The target is a lambda NinG family protein from a marine sediment metagenome, possibly a single domain of it.

Target sequence: MSKKHGLRYWKKKAWFEFSRYIRLRDAIKTTHTKDRVLCCTCGKEYPAFGIGCVQAGHFVPGRGNAILFEIYGCHAQCYNCNITKKGAWPEYMEFMLKEYDRYAVDELLKMNKTVKKYTPVELEEKRDEYKQMYNDLKEL

Starting binder sequence: DDPDERRRKAERLLRILKREIAGFRRFRGRPFDRSAVRLARKWFGSDFSAYAGFPDTKPARSSKPADKLIRKLERYIKEARKKKRRRR

The two are predicted to dock like this:
Amino acid sequence: MSKKHGLRYWKKKAWFEFSRYIRLRDAIKTTHTKDRVLCCTCGKEYPAFGIGCVQAGHFVPGRGNAILFEIYGCHAQCYNCNITKKGAWPEYMEFMLKEYDRYAVDELLKMNKTVKKYTPVELEEKRDEYKQMYNDLKEL
Amino acid sequence: DDPDERRRKAERLLRILKREIAGFRRFRGRPFDRSAVRLARKWFGSDFSAYAGFPDTKPARSSKPADKLIRKLERYIKEARKKKRRRR
């Protein structure tokens, strides 16, 4: 089915499914709706999908492969926080320490030092996994 | 209710709860998300009365009620699959 597509293609597909899962998860968590979400770093409300929607922003900068698809290191962020403020890291750290404990924060930072290389098959499997996770939440 | 639809809803809920439990165990103290529990109460009502022990207004600090619910869902799904085989 996917034999002719390489690493870049499947990473993009997996990222699409991962990012929409993150946005839906956070919409349900922060507003109890599927279509509105609070930015984790500024607290303002945005659409989860469509024009002007939030992005899936990483806590650990750099988006290395080891942390790229870590669901506990990624949360809904508006464009201003994620792009203009380059992740708004001081606010993100505060959010992470409130949402998790210090061991979780340290573990995520430690993961960034790990070398991870994906195969196309692994990425296709991740695309399928996050697509199912999205569909499970969508039907709630 | 359609028994096949109820089984599929139970399977979906089980996947969601297992994911929440994995997160709770991995990152000790992570607030357990109550959204799935609220919807399970709506879909299954008194069949899963153990839900009555989950406060709607606070994150859970223990996985025990969710672990109990997971075991009930697993039993329910197993029996529902057995009944479907007999009907087919």

All structures here are computed models of the complex, and all outcomes are predictions drawn from them rather than measurements.

## Mutant 1: F27L

Phe27, in the binder's first helix, rests against Tyr72, Tyr100, Ala104 and Leu108 of the target. The mutant scores about level with the starting binder, which remains the working design. Leucine keeps Tyr72 and Leu108, trading the other contacts for Glu107. A branched hydrocarbon can apparently stand in for the ring here.

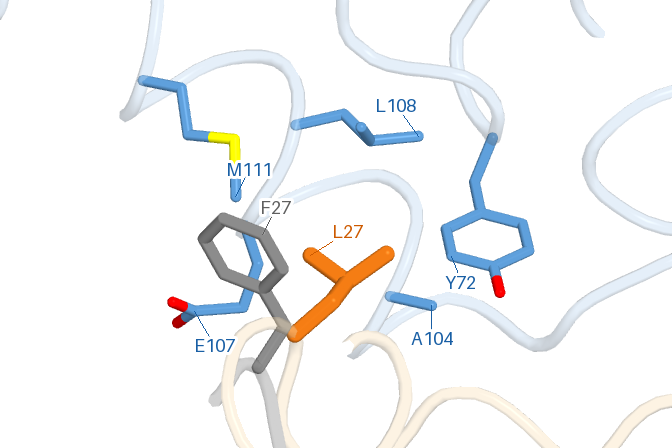
F27L beside target Tyr72, Ala104, Glu107 and Leu108, with the old side chain gray, the new one orange and the target's residues blue. Only one of the repeated predictions is pictured each time, with dashes for its possible hydrogen bonds; the description keeps to bonds found in a majority of the models.

## Mutant 2: R26I

Binder Arg26, in the first helix, forms a salt bridge with target Glu70. Isoleucine is computed to be unfavorable. The complex has no reliable model, but a short, uncharged side chain cannot pair with a carboxylate, which may account for the loss.

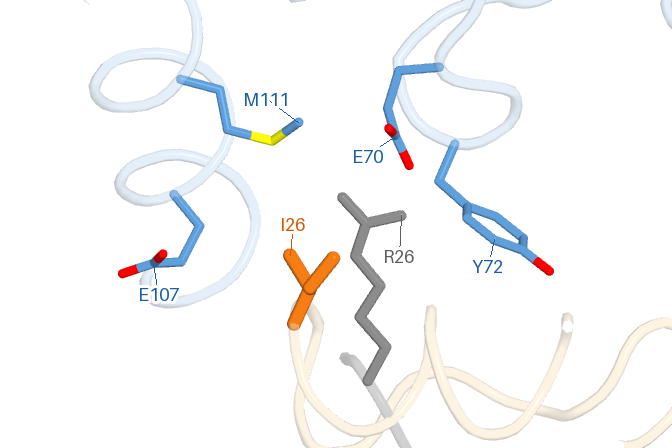
R26I with target Glu70, Tyr72, Glu107 and Met111.

## Mutant 3: R12Y+R28I

In the binder's first helix, Arg12 lies against target Asp136 and Glu139 and pairs with the aspartate's charge. Arg28, in the binder's loop, only grazes target Asp101. The result is a large predicted loss, and the binder's placement becomes uncertain. Both replacements remove positive charge near acidic residues, though either could be responsible.

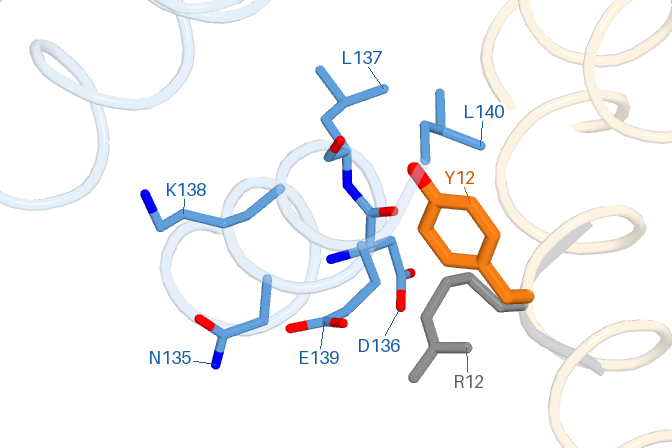
R12Y overlaid on the working design's pose, near target Asp136, Glu139 and Leu140.

## Mutant 4: R26G+R30Q

Binder Arg26 pairs with target Glu70, while loop residue Arg30 leans on target Tyr72 and Tyr100, close to the like charge of Lys29. The mutant scores far below the working design and yields no dependable pose. Glycine gives up the salt bridge and may loosen the helix; the share due to glutamine is unknown.

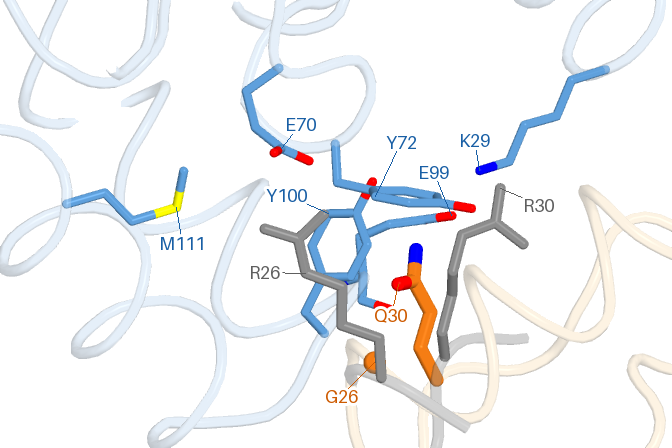
R26G+R30Q overlaid on the working design's pose, near target Lys29, Glu70, Tyr72 and Tyr100.

## Mutant 5: R26H

The binder arginine that pairs with target Glu70 now becomes histidine. This mutant is inferior by the score, and its contacts cannot be assigned with confidence. Histidine is polar, but shorter and mostly neutral, so polarity alone seems insufficient at this position.

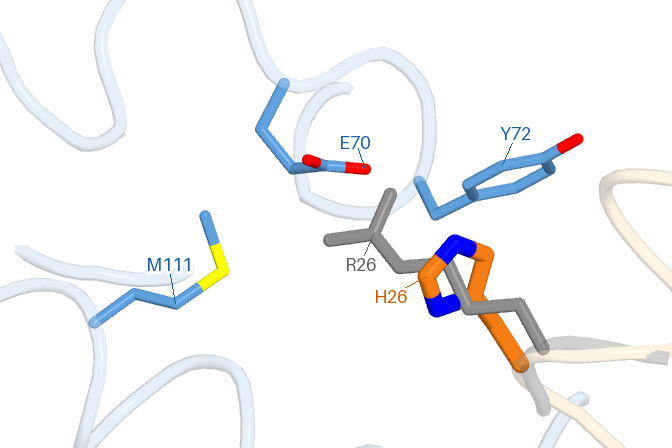
R26H overlaid on the working design's pose, near target Glu70, Tyr72 and Met111.

## Mutant 6: R15L+W43F

Arg15, in the binder's first helix, touches target Gln132 and forms a salt bridge with Asp136. Trp43, in its second helix, meets target Leu140. The pair is computed to be strongly unfavorable, leaving the binding mode unresolved. The missing charge, the smaller ring or both may be to blame.

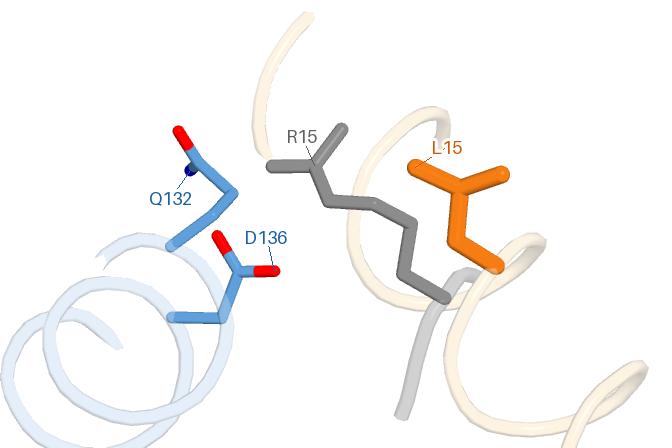
R15L with target Gln132 and Asp136.

## Mutant 7: F27W

Binder Phe27 sits among target Tyr72, Tyr100, Ala104 and Leu108. Tryptophan brings a predicted loss. No trustworthy pose emerges, but the fused rings may be too bulky for a site that accepts phenylalanine or leucine.

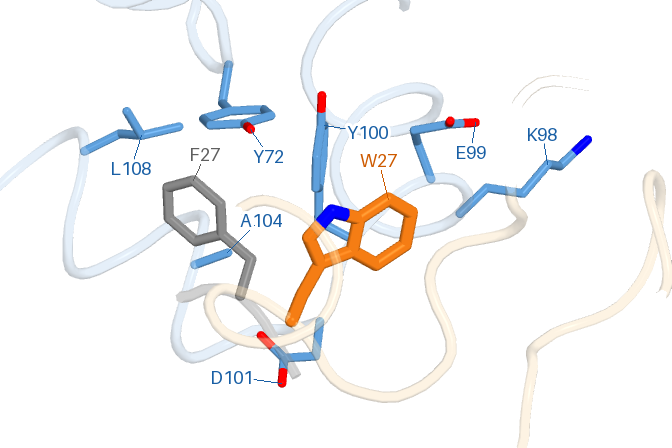
F27W overlaid on the working design's pose, near target Tyr72, Tyr100, Ala104 and Leu108.

## Mutant 8: R15L+L39A

Binder Arg15 pairs with target Asp136, and Leu39, in the second helix, contacts target Leu140. The mutant is far inferior by the score, with no settled placement. R15L is shared with mutant 6, which casts suspicion on it, but both mutants also shrink a side chain facing Leu140.

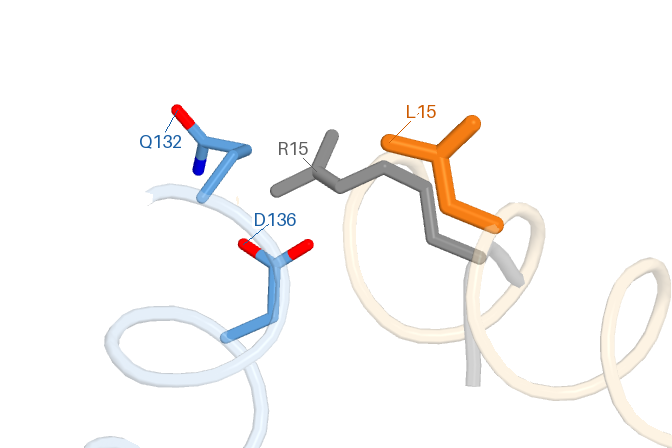
R15L beside target Gln132 and Asp136.

## Mutant 9: R12Y+R19L

Binder Arg12 pairs with target Asp136. Further along the helix, Arg19 lies against target Ile71 and Met133 and makes a backbone hydrogen bond with Tyr72. A large predicted loss follows, and the model is too uncertain to show new contacts. Leucine might suit the nonpolar neighbors, but it lacks arginine's reach and polar tip. Its effect cannot be separated from that of R12Y.

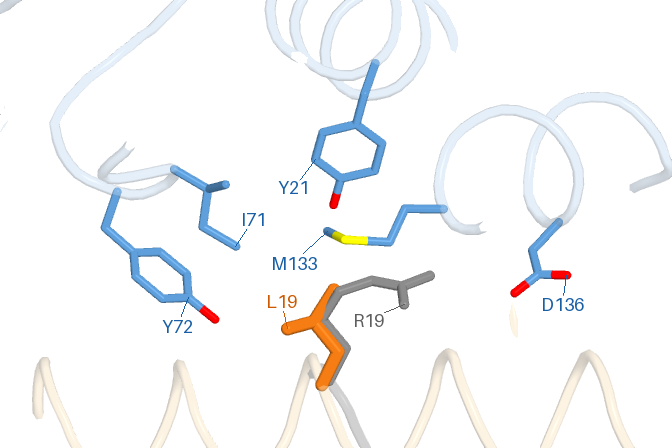
R19L overlaid on the working design's pose, near target Ile71, Tyr72 and Met133.

## Mutant 10: R26L+R30L

Leucines replace binder Arg26, the partner of target Glu70, and Arg30, which rests on target Tyr72 and Tyr100. The mutant scores below the working design and lacks a reliable pose. Like every replacement of Arg26 so far, it removes the salt bridge, which could suffice to explain the result.

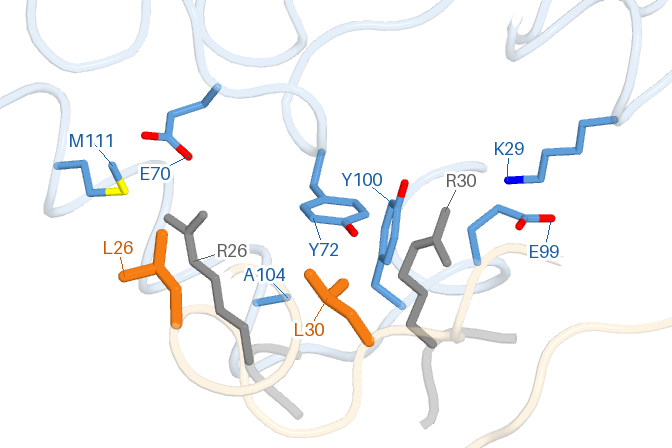
R26L+R30L with target Lys29, Glu70, Tyr72 and Tyr100.

## Mutant 11: F27Q

Glutamine takes the place of binder Phe27 against target Tyr72, Tyr100, Ala104 and Leu108. The replacement is computed to be unfavorable, and the pose is left in doubt. An amide is costly to strip of water and probably suits this largely nonpolar patch poorly.

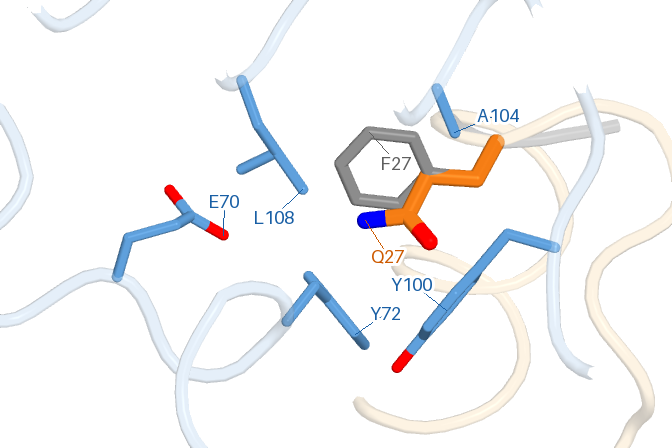
F27Q overlaid on the working design's pose, near target Tyr72, Tyr100, Ala104 and Leu108.

## Mutant 12: I16L

Ile16, in the binder's first helix, nestles against target Asp136, Leu137 and Leu140. The mutant is superior by the score and becomes the working design.

Leu16 itself only brushes target Met133, but the binder shifts. Its Lys9 and Arg19 gain salt bridges with target Glu139 and Glu129, respectively, while its Arg15 loses the one with Asp136. The benefit probably comes from this repositioning, or from leucine's greater preference for helices, since direct packing does not explain it.

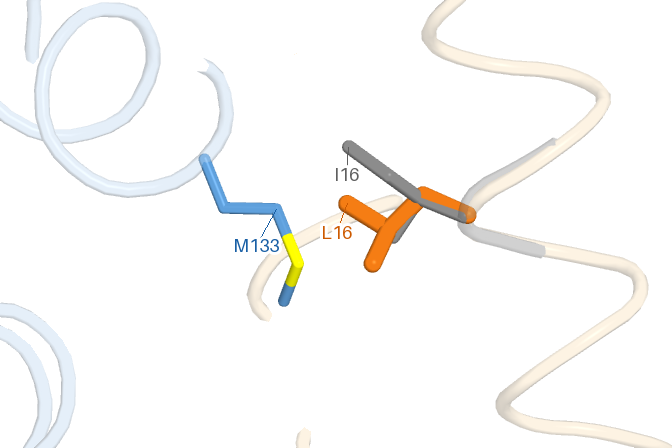
I16L near target Met133, with the previous binder overlaid on the new pose.

## Mutant 13: R38Q+L39F

In the shifted pose, Arg38 and Leu39 of the binder's second helix both touch target Leu140, and Leu39 also reaches Asp136. Replacing them gives a predicted loss. Gln38 barely reaches target Ile28, Phe39 retains only Leu140, and the binder moves again, breaking the bridge from its Lys9 to target Glu139. Either replacement may disturb the fit around Leu140.

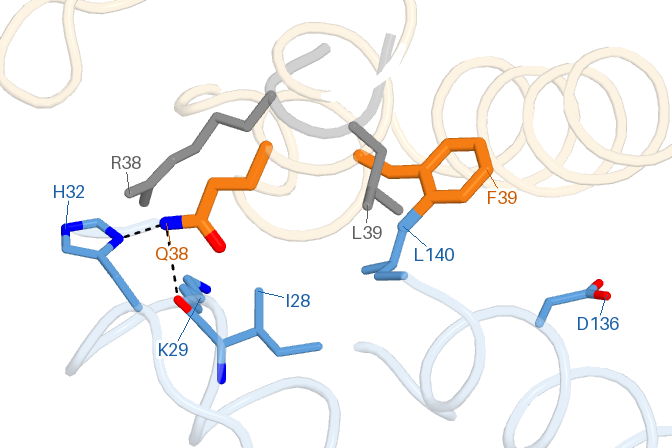
R38Q+L39F near target Ile28, Asp136 and Leu140, with the working design overlaid on the new pose.

## Mutant 14: R30N

Binder Arg30 now hydrogen-bonds to target Tyr72 while lying against it and Tyr100. The mutant scores below the working design. Asparagine still touches both rings but loses the hydrogen bond, perhaps for lack of reach. The distant bridge between binder Lys9 and target Glu139 also disappears, so the cause may not be wholly local.

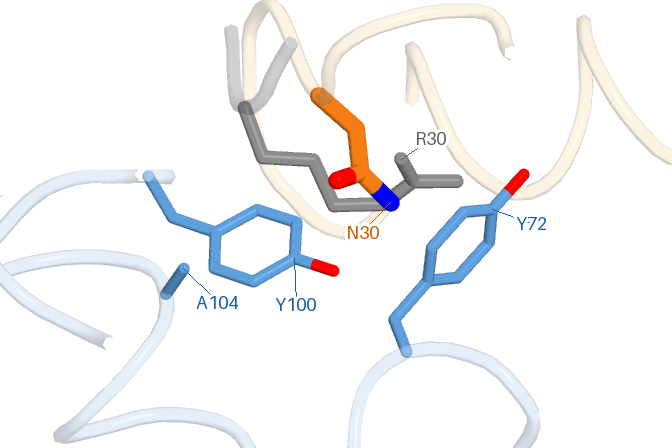
R30N with target Tyr72, Tyr100 and Ala104.

## Mutant 15: F27L+W43F

Binder Phe27 contacts target Glu70, Tyr72, Ala104, Glu107 and Leu108. Binder Trp43 lies against target Asp136 and Glu139, hydrogen-bonding to the latter. The combination is inferior by the score. The pose shifts, and Leu27 keeps most of its site while Phe43 has no lasting contact with the target. F27L was neutral earlier, so loss of the large, hydrogen-bonding indole is the likelier cause, although the background has since changed.

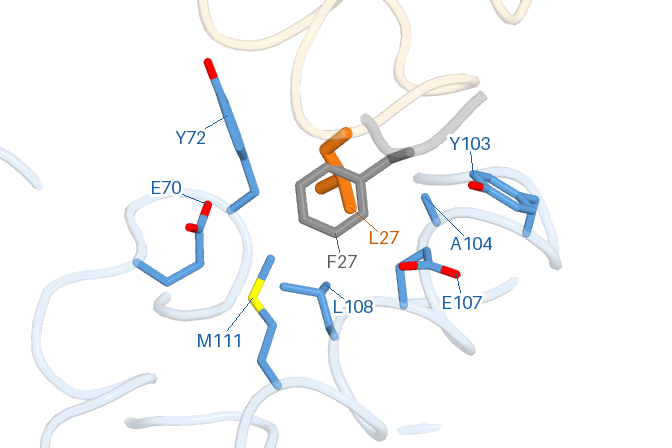
F27L with target Tyr72, Ala104, Glu107 and Leu108.

## Mutant 16: R12A+P31V

Binder Arg12 touches target Gln132 and pairs with Asp136, while Pro31, in the loop, rests on target Glu99 and Tyr100. The pair gives a large predicted gain, and this mutant, which retains I16L, becomes the working design.

In a new pose, Ala12 fits against target Asp136, Glu139 and Leu140, and Val31 meets Tyr72 and Tyr100. Binder Arg8 gains a salt bridge with target Glu139, and binder Lys9 a hydrogen bond to its backbone. Alanine may let the helix settle closer, as tyrosine presumably could not, while valine may give the loop more freedom and a nonpolar face for the rings. Neither is tested alone, so the credit belongs to the pair.

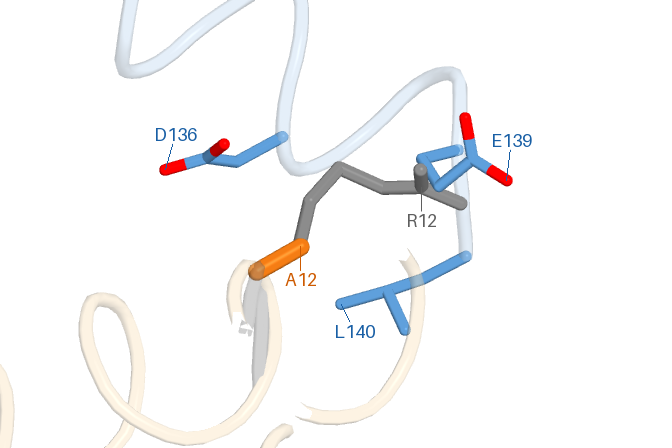
R12A near target Asp136, Glu139 and Leu140, with the previous binder overlaid on the new pose.

## Mutant 17: K9Y+R15M

Lys9, in the binder's first helix, engages both the charge and the backbone of target Glu139 and touches Leu140. Binder Arg15 once more contacts target Gln132 and pairs with Asp136. The mutant scores far below the working design, and no credible pose is found. Neither new side chain can form a salt bridge, which plausibly weakens the hold on this acidic helix.

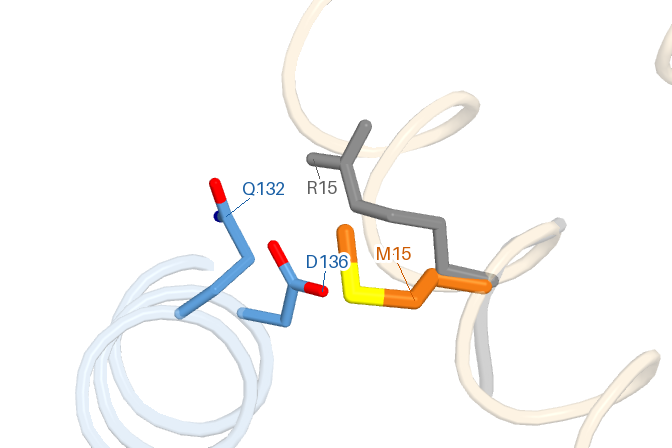
R15M overlaid on the working design's pose, near target Gln132 and Asp136.

## Mutant 18: R19H

Binder Arg19 runs alongside target Ile71 and Met133. Histidine is computed to be unfavorable, even though it keeps those neighbors and adds a hydrogen bond to target Glu129. Elsewhere, binder Arg38 and Lys58 lose hydrogen bonds to the target's backbone at Ile28 and Glu99. These distant losses may outweigh the local addition.

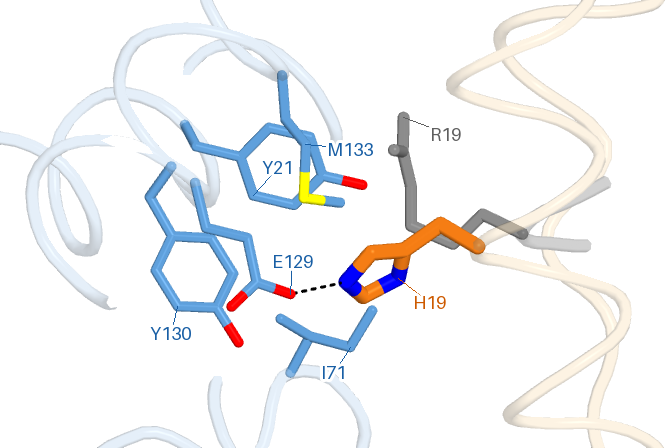
R19H with target Ile71, Glu129 and Met133.

## Mutant 19: F27M

Binder Phe27 sits against target Tyr72, Ala104, Glu107 and Leu108. The mutant is far inferior by the score. Methionine touches the same residues, so the local contacts do not explain a loss this large. Its flexible chain may brace the site less well than phenylalanine or leucine, and binder Arg28 does lose a hydrogen bond to target Tyr103.

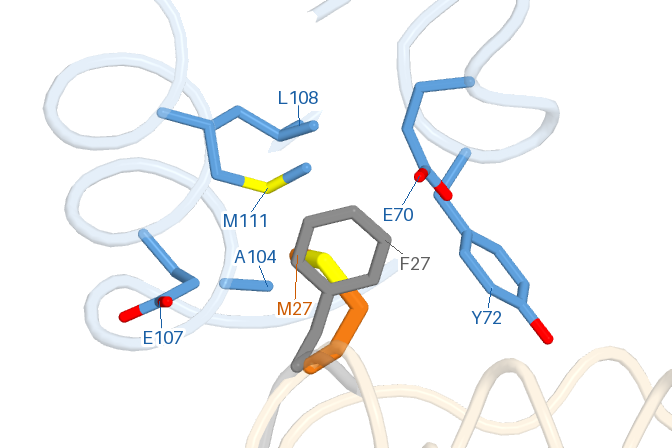
F27M near target Tyr72, Ala104, Glu107 and Leu108, with the working design overlaid on the new pose.

## The resulting design

The best design is mutant 16, carrying R12A+I16L+P31V. It scores far above the starting binder, and its interface is modeled with confidence.

Final binder sequence: DDPDERRRKAEALLRLLKREIAGFRRFRGRVFDRSAVRLARKWFGSDFSAYAGFPDTKPARSSKPADKLIRKLERYIKEARKKKRRRR

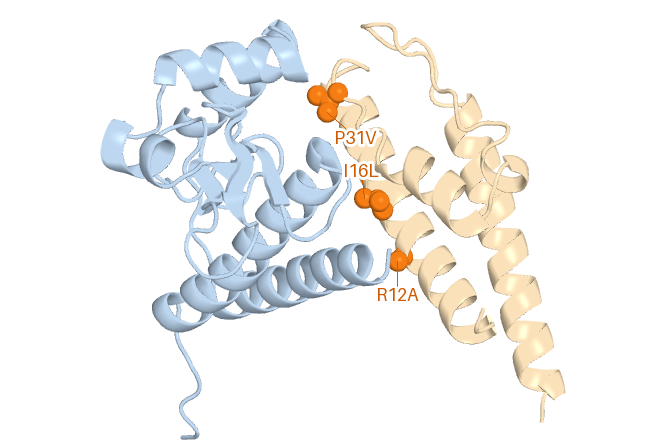
The whole final complex, with the target pale blue, the binder pale orange and the side chains that differ from the start as orange spheres.

## What the target wants

Along the target's helix bearing Asp136, Glu139 and Leu140, the predictions favor positive charges around a compact nonpolar center. Binder Arg8 and Lys9 pair with Glu139 and Arg15 with Asp136, while Ala12, Leu13, Leu39 and Trp43 surround Leu140 and Leu16 meets Leu137. Tyrosine at binder position 12, neutral residues at 9 or 15 and phenylalanine at 43 accompany predicted losses, though only in double mutants.

Around target Tyr72, the predictions favor phenylalanine at binder position 27, with leucine tolerated in the starting design and tryptophan, glutamine and methionine best avoided. Valine at 31, introduced together with Ala12, lies against the target's Tyr72 and Tyr100. Arginine is preferred at 26, where it pairs with target Glu70; at 30, where it finally pairs with Asp101; and at 19, where it spans Ile71 and Met133. Shorter, neutral side chains at these positions are computed to be unfavorable, even when they keep the same neighbors.